The target is a cyanovirin-N domain-containing protein from Fusarium.

Target sequence: MKTTIFASAAATIIGFTSGTMANHCSWDFYEGPIFRKWLVIGSGVDDIPARCGGFWDGMNNKNFHGACGALTSTNCGKDKNGDMVINFTSLSGCNSGHVESAWWEATKNKFGAIKCK

Starting binder: MTIDEMVEELVRYYDENPDASREEIREALDEFLEAAGEKYLSQHIYLILMVAFKTKNKFAKKVVAEKGLEILPDADLSEELKKAIRDFLEKIIN

Here is the predicted structure of the unmutated complex.
């Protein structure tokens, strides 16, 4: 009776799960200290159209008291790499905590949190 | 109509009507702010800033900035940010 010992399946498992979740959030002041321009990138996000809608809804959270509710230069969609990309300009009173909360609401933390810098 | 589209439409109106009167400028601005439907003065301040920043019509800039200064004290914004906004709007007027 011949028994063939397979070399390894470990490479298959590692190759599917490692290194694919790379979220990004940054902002810069725009036109002095009055505005912020934002970039949010989410890797591995499913159902991007619905997540985009959820993100904008989260930016209108009543607990923000309008701080992030009026946005311009807005974009939210899938880029060429399949990542979710969000751009917008806000008043400087819209801060990292607000944007991080809106991300959490849109994704239910399924794709990793963001930390905005 | 999105906020971006509304801002661009008002800016276009001001830029294409360099001879618009103070009253015409104020009426268009008031209609714009009402159509935005936001209840927070901080959101009105943001919209005013975007219009004032983008329009090339110098007189409209001044009239829009005057409206911003009128409502800014009551906006739910930090005093630090209010100071920056006030300085910006005052430079437009002066």
């Amino acid at each position: 009776m011949k028994t063939t010992i397979f070399a390894s399946a470990a490479a298959t498992i590692i190759g599917f799960t490692s290194g694919t979740m790379a979220n990004h959030c940054s902002w810069d002041f725009y036109e002095g200290p009055i505005f912020r321009k934002w970039l949010v990138i989410g890797s591995g996000v499913d159902d991007i159209p619905a997540r985009c809608g959820g993100f904008w809804d989260g930016m209108n959270n009543k607990n923000f008291h309008g701080a992030c509710g009026a946005l311009t230069s807005t974009n939210c969609g899938k880029d060429k790499n399949g990542d979710m990309v969000i751009n917008f300009t806000s008043l400087s009173g819209c801060n990292s905590g607000h944007v991080e909360s809106a991300w959490w609401e849109a994704t239910k933390n399924k794709f990793g949190a963001i930390k905005c810098k | 109509m999105t906020i971006d589209e509304m801002v661009e439409e008002l800016v276009r109106y001001y830029d294409e009507n360099p001879d618009a009167s103070r009253e015409e400028i104020r009426e268009a601005l008031d209609e714009f702010l009402e159509a935005a439907g936001e209840k927070y003065l901080s959101q009105h301040i943001y919209l005013i800033l975007m219009v004032a920043f983008k329009t090339k019509n110098k007189f409209a800039k001044k009239v829009v900035a005057e409206k911003g200064l009128e409502i800014l004290p009551d906006a739910d914004l930090s005093e630090e940010l209010k100071k920056a906004i006030r300085d910006f709007l005052e430079k437009i007027i002066n």

Every complex here is a computed model, and every binding outcome is a prediction drawn from such models, not a measurement.

What is the expected outcome of swapping Y to F at binder position 40? Probably weaker binding. Y40 sits in a loop and rests against the target's H65 and G66, and with F the binder cannot be placed reliably on the target. Only a hydroxyl is removed, which suggests that it matters, although the contacts do not show why. The starting design remains the incumbent, the best so far.

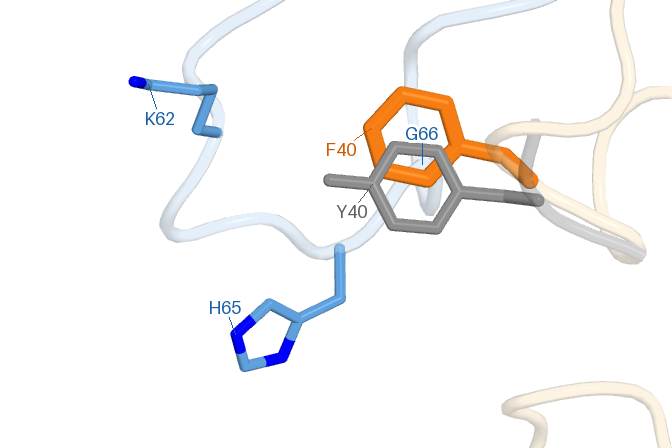
Y to F at position 40, laid onto the earlier pose, with the old side chain gray, the new one orange, and target K62, H65 and G66 blue. Throughout, dashed lines are the polar contacts of just the one model drawn; some don't hold up in repeat predictions, and the text doesn't count them.

If Y to L at position 46 goes into the binder, is the complex more or less stable? About equally stable, by prediction, so the incumbent stays. From helix 3, Y46 contacts target F35, A70, L71, T72, S90 and L91 and hydrogen bonds to T72 and T89. Leucine keeps only F35, A70, L71 and T72, and the binder's L77 and L81 also lose target L91. New hydrogen bonds, from binder D4 to target T72 and binder Q43 to the target's G69 backbone, may offset the losses.

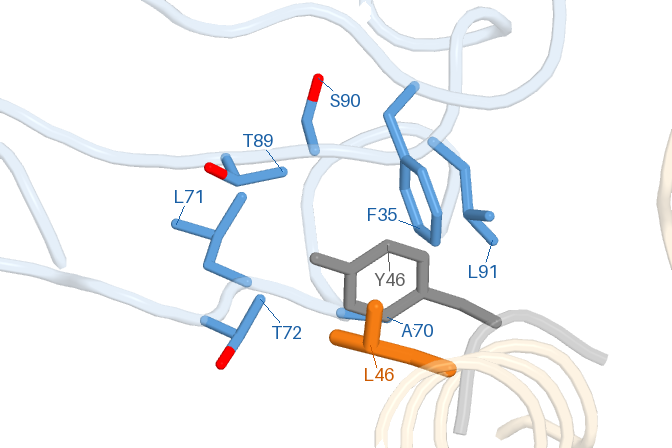
Y to L at position 46, with target F35, A70, L71, T72, T89, S90 and L91.

Is Y to W at position 46 harmful or helpful? Harmful, the prediction says. Where tyrosine lies among target F35, A70 and L91, tryptophan leaves the model unsure how the proteins meet. Its double ring is probably too large for the space, and the swap is dropped.

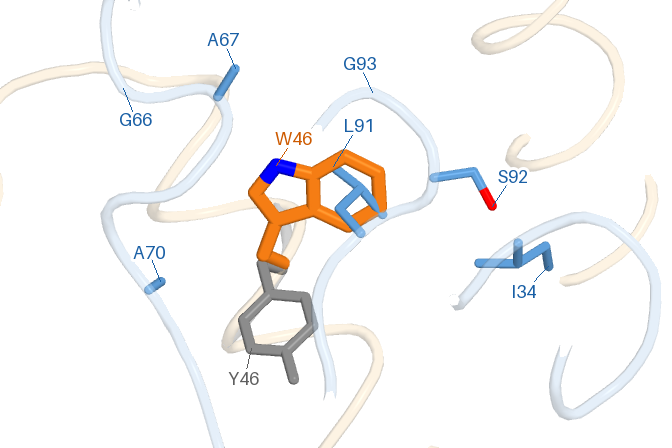
Y to W at position 46, laid onto the earlier pose, with target I34, G66, A67, A70, L91, S92 and G93.

True or false: with A to V at position 84, the binder no longer binds as well as the incumbent. True, it is predicted to bind less well. A84, in helix 5, just grazes target P33 and I34, and the valine variant yields no dependable complex. Valine is branched, bulkier and less suited to a helix, any of which could be responsible. Alanine stays.

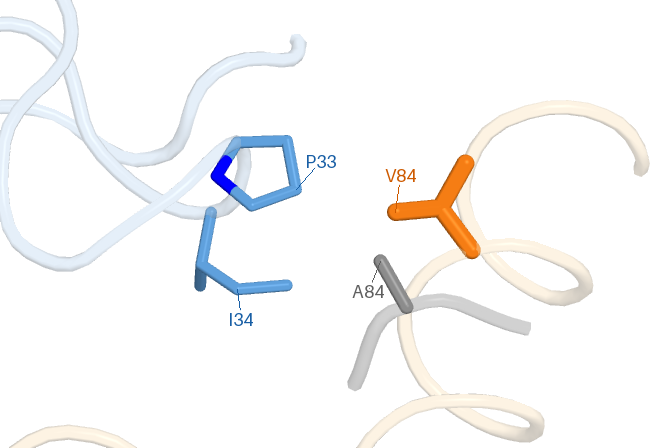
A to V at position 84, with target P33 and I34.

What should we expect from E to Y at position 38? Probably improved binding. The glutamate in this binder loop makes no lasting contact with the target, while tyrosine brushes target A70. Elsewhere, binder I3 gains target L71 and T72, and binder I85 gains target I34. With so light a direct touch, the benefit may come from how the whole binder settles. This variant becomes the incumbent.

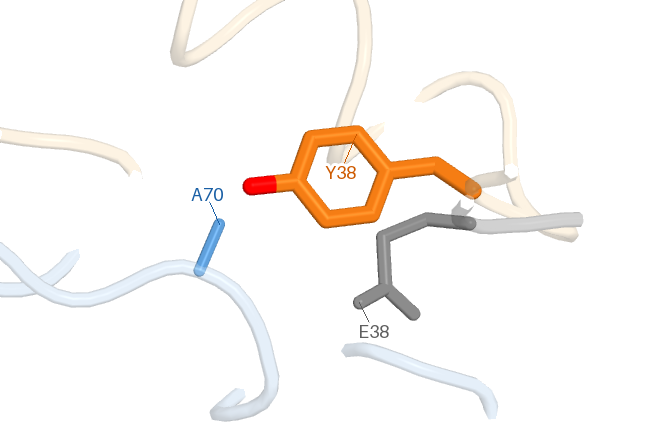
E to Y at position 38, with target A70.

Would D to N at position 4 make the complex more or less stable? Less stable, as modelled. D4, in helix 1, lies against target T72 and hydrogen bonds to the backbone of S73, whereas asparagine only skims both. Binder Y38 sits more firmly on target A70, but binder I3 and I85 lose their new contacts. Since the side chains are similar in size, the likely difference is that a charged carboxylate accepts hydrogen bonds better than an amide. D4 is kept.

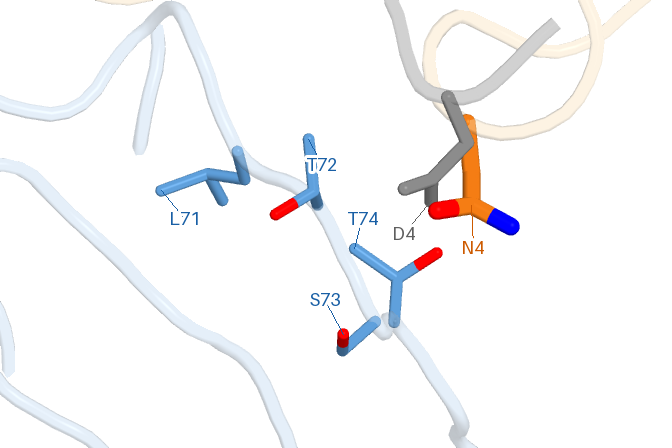
D to N at position 4, with target L71, T72, S73 and T74.

Does I to M at position 85 help or harm? It harms predicted binding, so isoleucine stays. From helix 5, I85 touches target I34, and methionine keeps that contact while also reaching target L91. The contacts therefore do not explain the loss. Perhaps the more flexible chain costs more to hold in place.

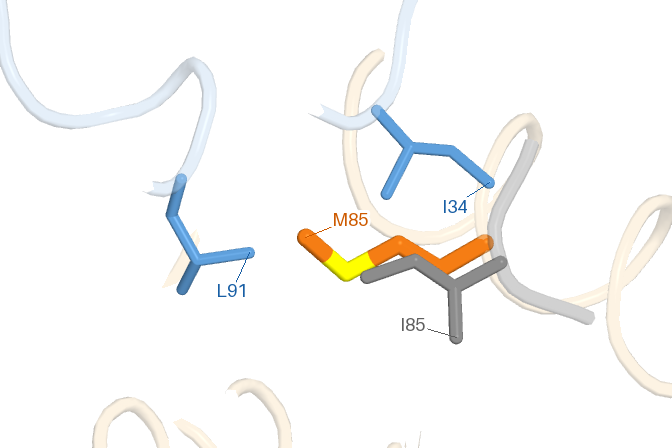
I to M at position 85, with target I34 and L91.

True or false: L to F at position 49 weakens binding relative to the incumbent. True, according to the prediction. L49, in helix 3, leans on target F35, and phenylalanine adds target I34. However, binder Q43, Y46 and L81 lose target G66, S90 and S92, respectively. The larger ring may gain locally while prying other parts of the interface apart. Leucine is retained.

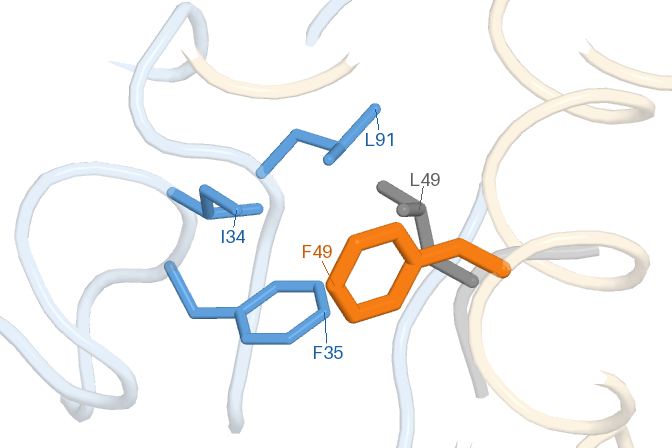
L to F at position 49, with target I34, F35 and L91.

What is the expected result of Y to R at position 38? Probably much weaker binding. Tyrosine lightly touches target A70, while with arginine no trustworthy arrangement of the complex emerges. Both charged residues tried in this loop fare worse than tyrosine, so a neutral ring may better suit the neighborhood of a small nonpolar residue. Y38 stays.

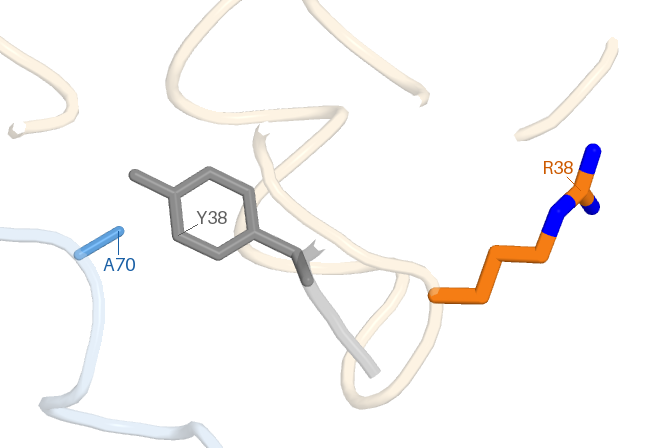
Y to R at position 38, laid onto the earlier pose, with target A70.

With Y to A at position 46, is the complex more or less stable? Far more stable, by prediction. Alanine gives up tyrosine's hydrogen bonds to target T72 and T89 and much of its broad footprint, touching only target G69, A70 and L91. Binder I3 loses target L71 and T72, and binder Q43 loses target G66. Yet binder D4 now presses against target S73 and hydrogen bonds to both the backbone and side chain of T74.

With tryptophan worse and leucine level, a plausible reading is that only a much smaller residue lets helix 3 seat comfortably. A side chain rich in contacts can still be in the way. The new incumbent carries Y38 and A46.

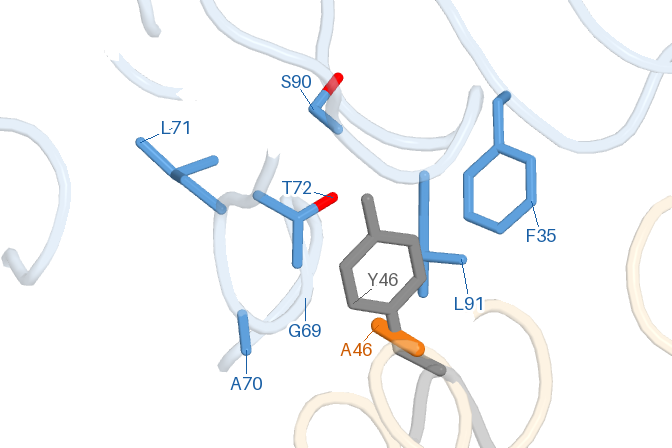
Y to A at position 46, with target F35, G69, A70, L71, T72, S90 and L91.

Is L to G at position 49 helpful or harmful? Very harmful, as computed. Leucine's solid contact with target F35 dwindles to a graze, binder M50 loses target T72, and binder L81 loses target I34. Glycine removes nonpolar surface and may loosen helix 3 as well. Since phenylalanine also does worse, this site seems to suit a medium-sized hydrophobic residue, and L49 stays.

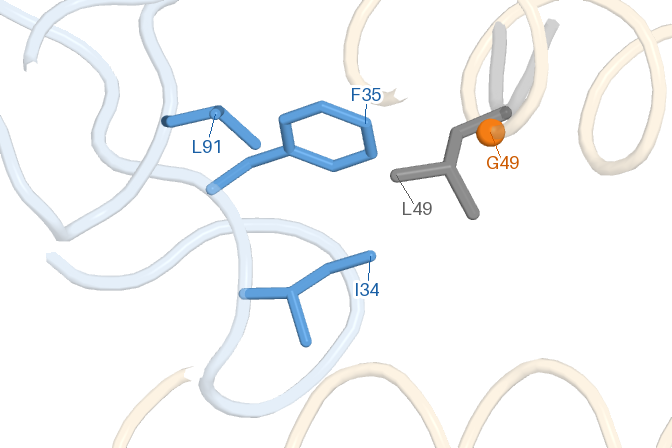
L to G at position 49, with target I34, F35 and L91.

True or false: with L to F at position 77, the binder falls behind the incumbent. True, its predicted binding is far weaker. Either residue in this loop contacts target L91, but with phenylalanine, binder Q43 loses target A70 and binder L81 loses target I34. The rigid ring may shift the binder, though these changes hardly account for so large a drop. The swap is set aside.

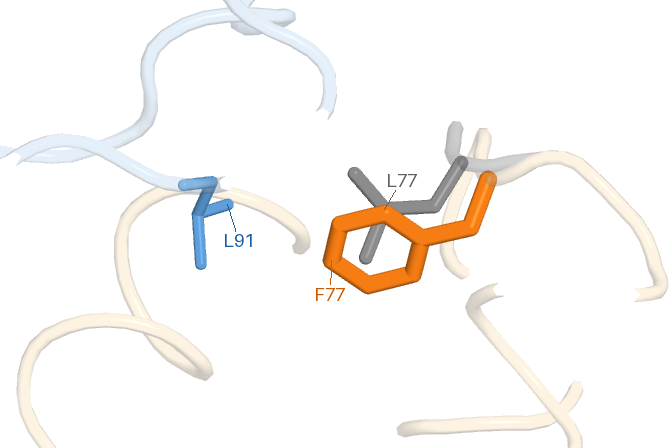
L to F at position 77, with target L91.

What outcome is expected for F to L at position 88? Probably unchanged binding. Both side chains reach from helix 5 to target I34, which suggests that nonpolar bulk is enough here and an aromatic ring is optional. With no clear gain, the incumbent keeps F88.

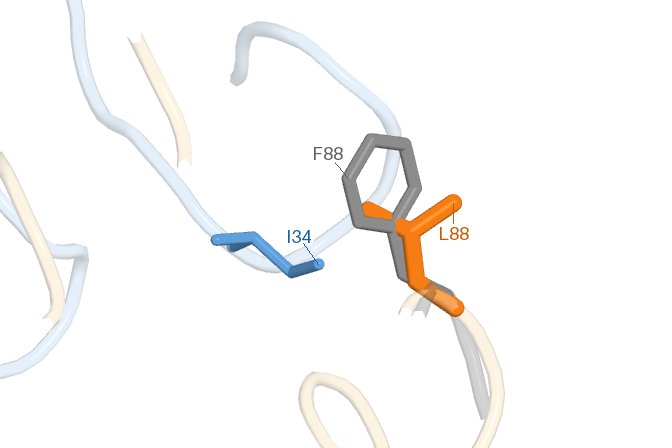
F to L at position 88, with target I34.

If L to E at position 81 goes in, does the complex gain or lose stability? It stays about equally stable in the model. This helix 5 residue trades contact with target I34 for a hydrogen bond to the target's G93 backbone. Binder L49 picks up target I34 and binder A84 picks up target P33, while binder L77 loses target L91. The changes appear to cancel, and L81 remains.

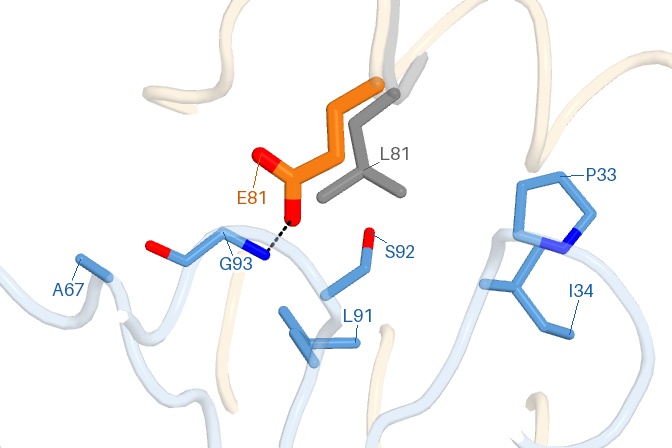
L to E at position 81, with target P33, I34, A67, L91, S92 and G93.

Is Y in place of leucine, the swap L to Y at position 81, harmful or helpful? Harmful, by prediction. Instead of leucine's nonpolar contact with target I34, tyrosine hydrogen bonds to the backbones of target I34 and S92 and lies against L91 and S92. Binder L49 gains target I34, but binder I85 loses it. Hydrogen bonds must replace bonds to water, so these may not repay the disturbed packing. The incumbent stands.

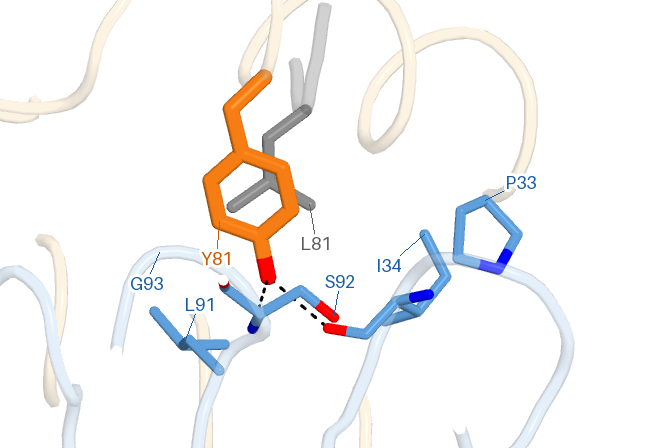
L to Y at position 81, with target P33, I34, L91, S92 and G93.

True or false: with F to V at position 53, the binder no longer matches the incumbent's binding strength and falls below it. False; it is predicted to bind better. Both residues reach from helix 3 to target E31. With valine, binder L49 gains target I34, binder M50 gains target T89, and binder L81 shifts from target I34 to S92. A large ring probably offers little beside a charged glutamate, and trimming it may let the helix settle. V53 joins the incumbent.

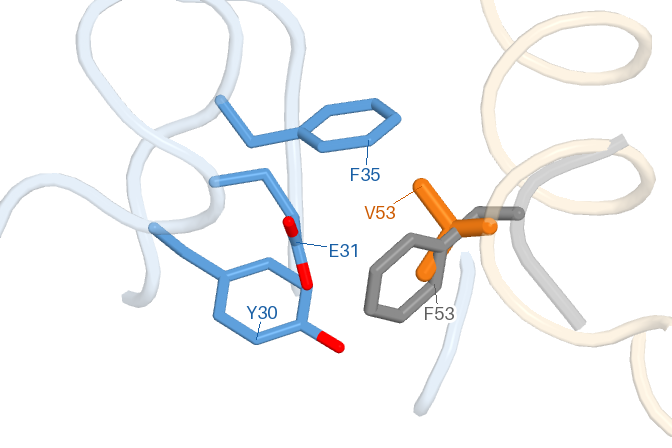
F to V at position 53, with target Y30, E31 and F35.

What is the expected outcome of L to Y at position 81 now that the binder carries V53? Probably unchanged binding, so leucine stays. L81 here touches target S92. Tyrosine again hydrogen bonds to the backbones of target I34 and S92, and now rests against I34 as well as L91 and S92. Binder F88 gains target E31, while binder L77, A84 and I85 lose target L91, P33 and I34, respectively. Only position 53 separates this trial from the earlier tyrosine trial, so a swap's cost can evidently depend on a residue in another helix.

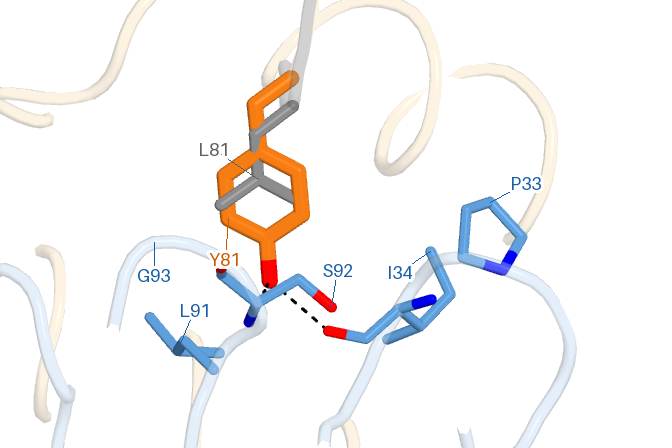
L to Y at position 81, shown with target P33, I34, L91, S92 and G93.

The best design overall carries E to Y at position 38, Y to A at position 46 and F to V at position 53. It is predicted to bind far better than the start, and its interface is modelled with confidence.

Final binder: MTIDEMVEELVRYYDENPDASREEIREALDEFLEAAGYKYLSQHIALILMVAVKTKNKFAKKVVAEKGLEILPDADLSEELKKAIRDFLEKIIN

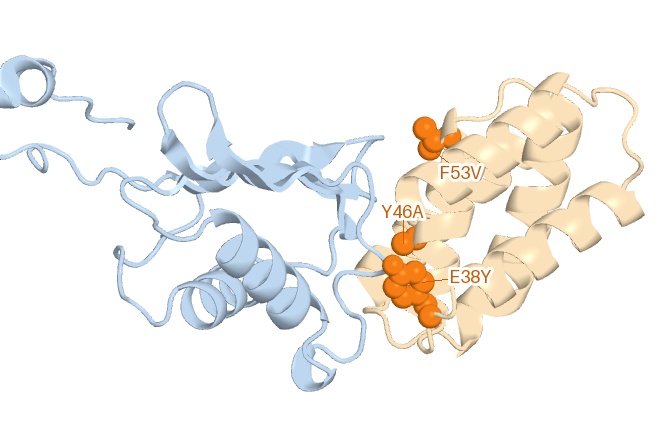
The whole final complex, with the target pale blue, the binder pale orange, and the side chains that differ from the start as orange spheres.

So what does this target want from a binder? The predictions favor a helix 3 with modestly sized nonpolar side chains facing the target. That means alanine at 46 against target G69, A70 and L91, leucine at 49 against target I34 and F35, and valine at 53 beside target E31. Binder S42, Q43, L47 and M50 complete this face, though no trial tests them.

Around that helix, the predictions favor aspartate at 4 for hydrogen bonds to target S73 and T74, tyrosine at 38 against target A70, and tyrosine at 40 against target H65 and G66. Binder L77 covers target L91, while binder A84, I85 and either F or L at 88 meet target P33 and I34. Position 81 is more tolerant, accepting glutamate and, alongside V53, tyrosine, though neither improves on leucine.

The predictions disfavor added bulk at 46, 49, 77 and 84, glycine at 49, methionine at 85, charge at 38, and losing either the carboxylate at 4 or the hydroxyl at 40. On the whole, they favor side chains that let the entire interface fit over those that merely add contacts of their own.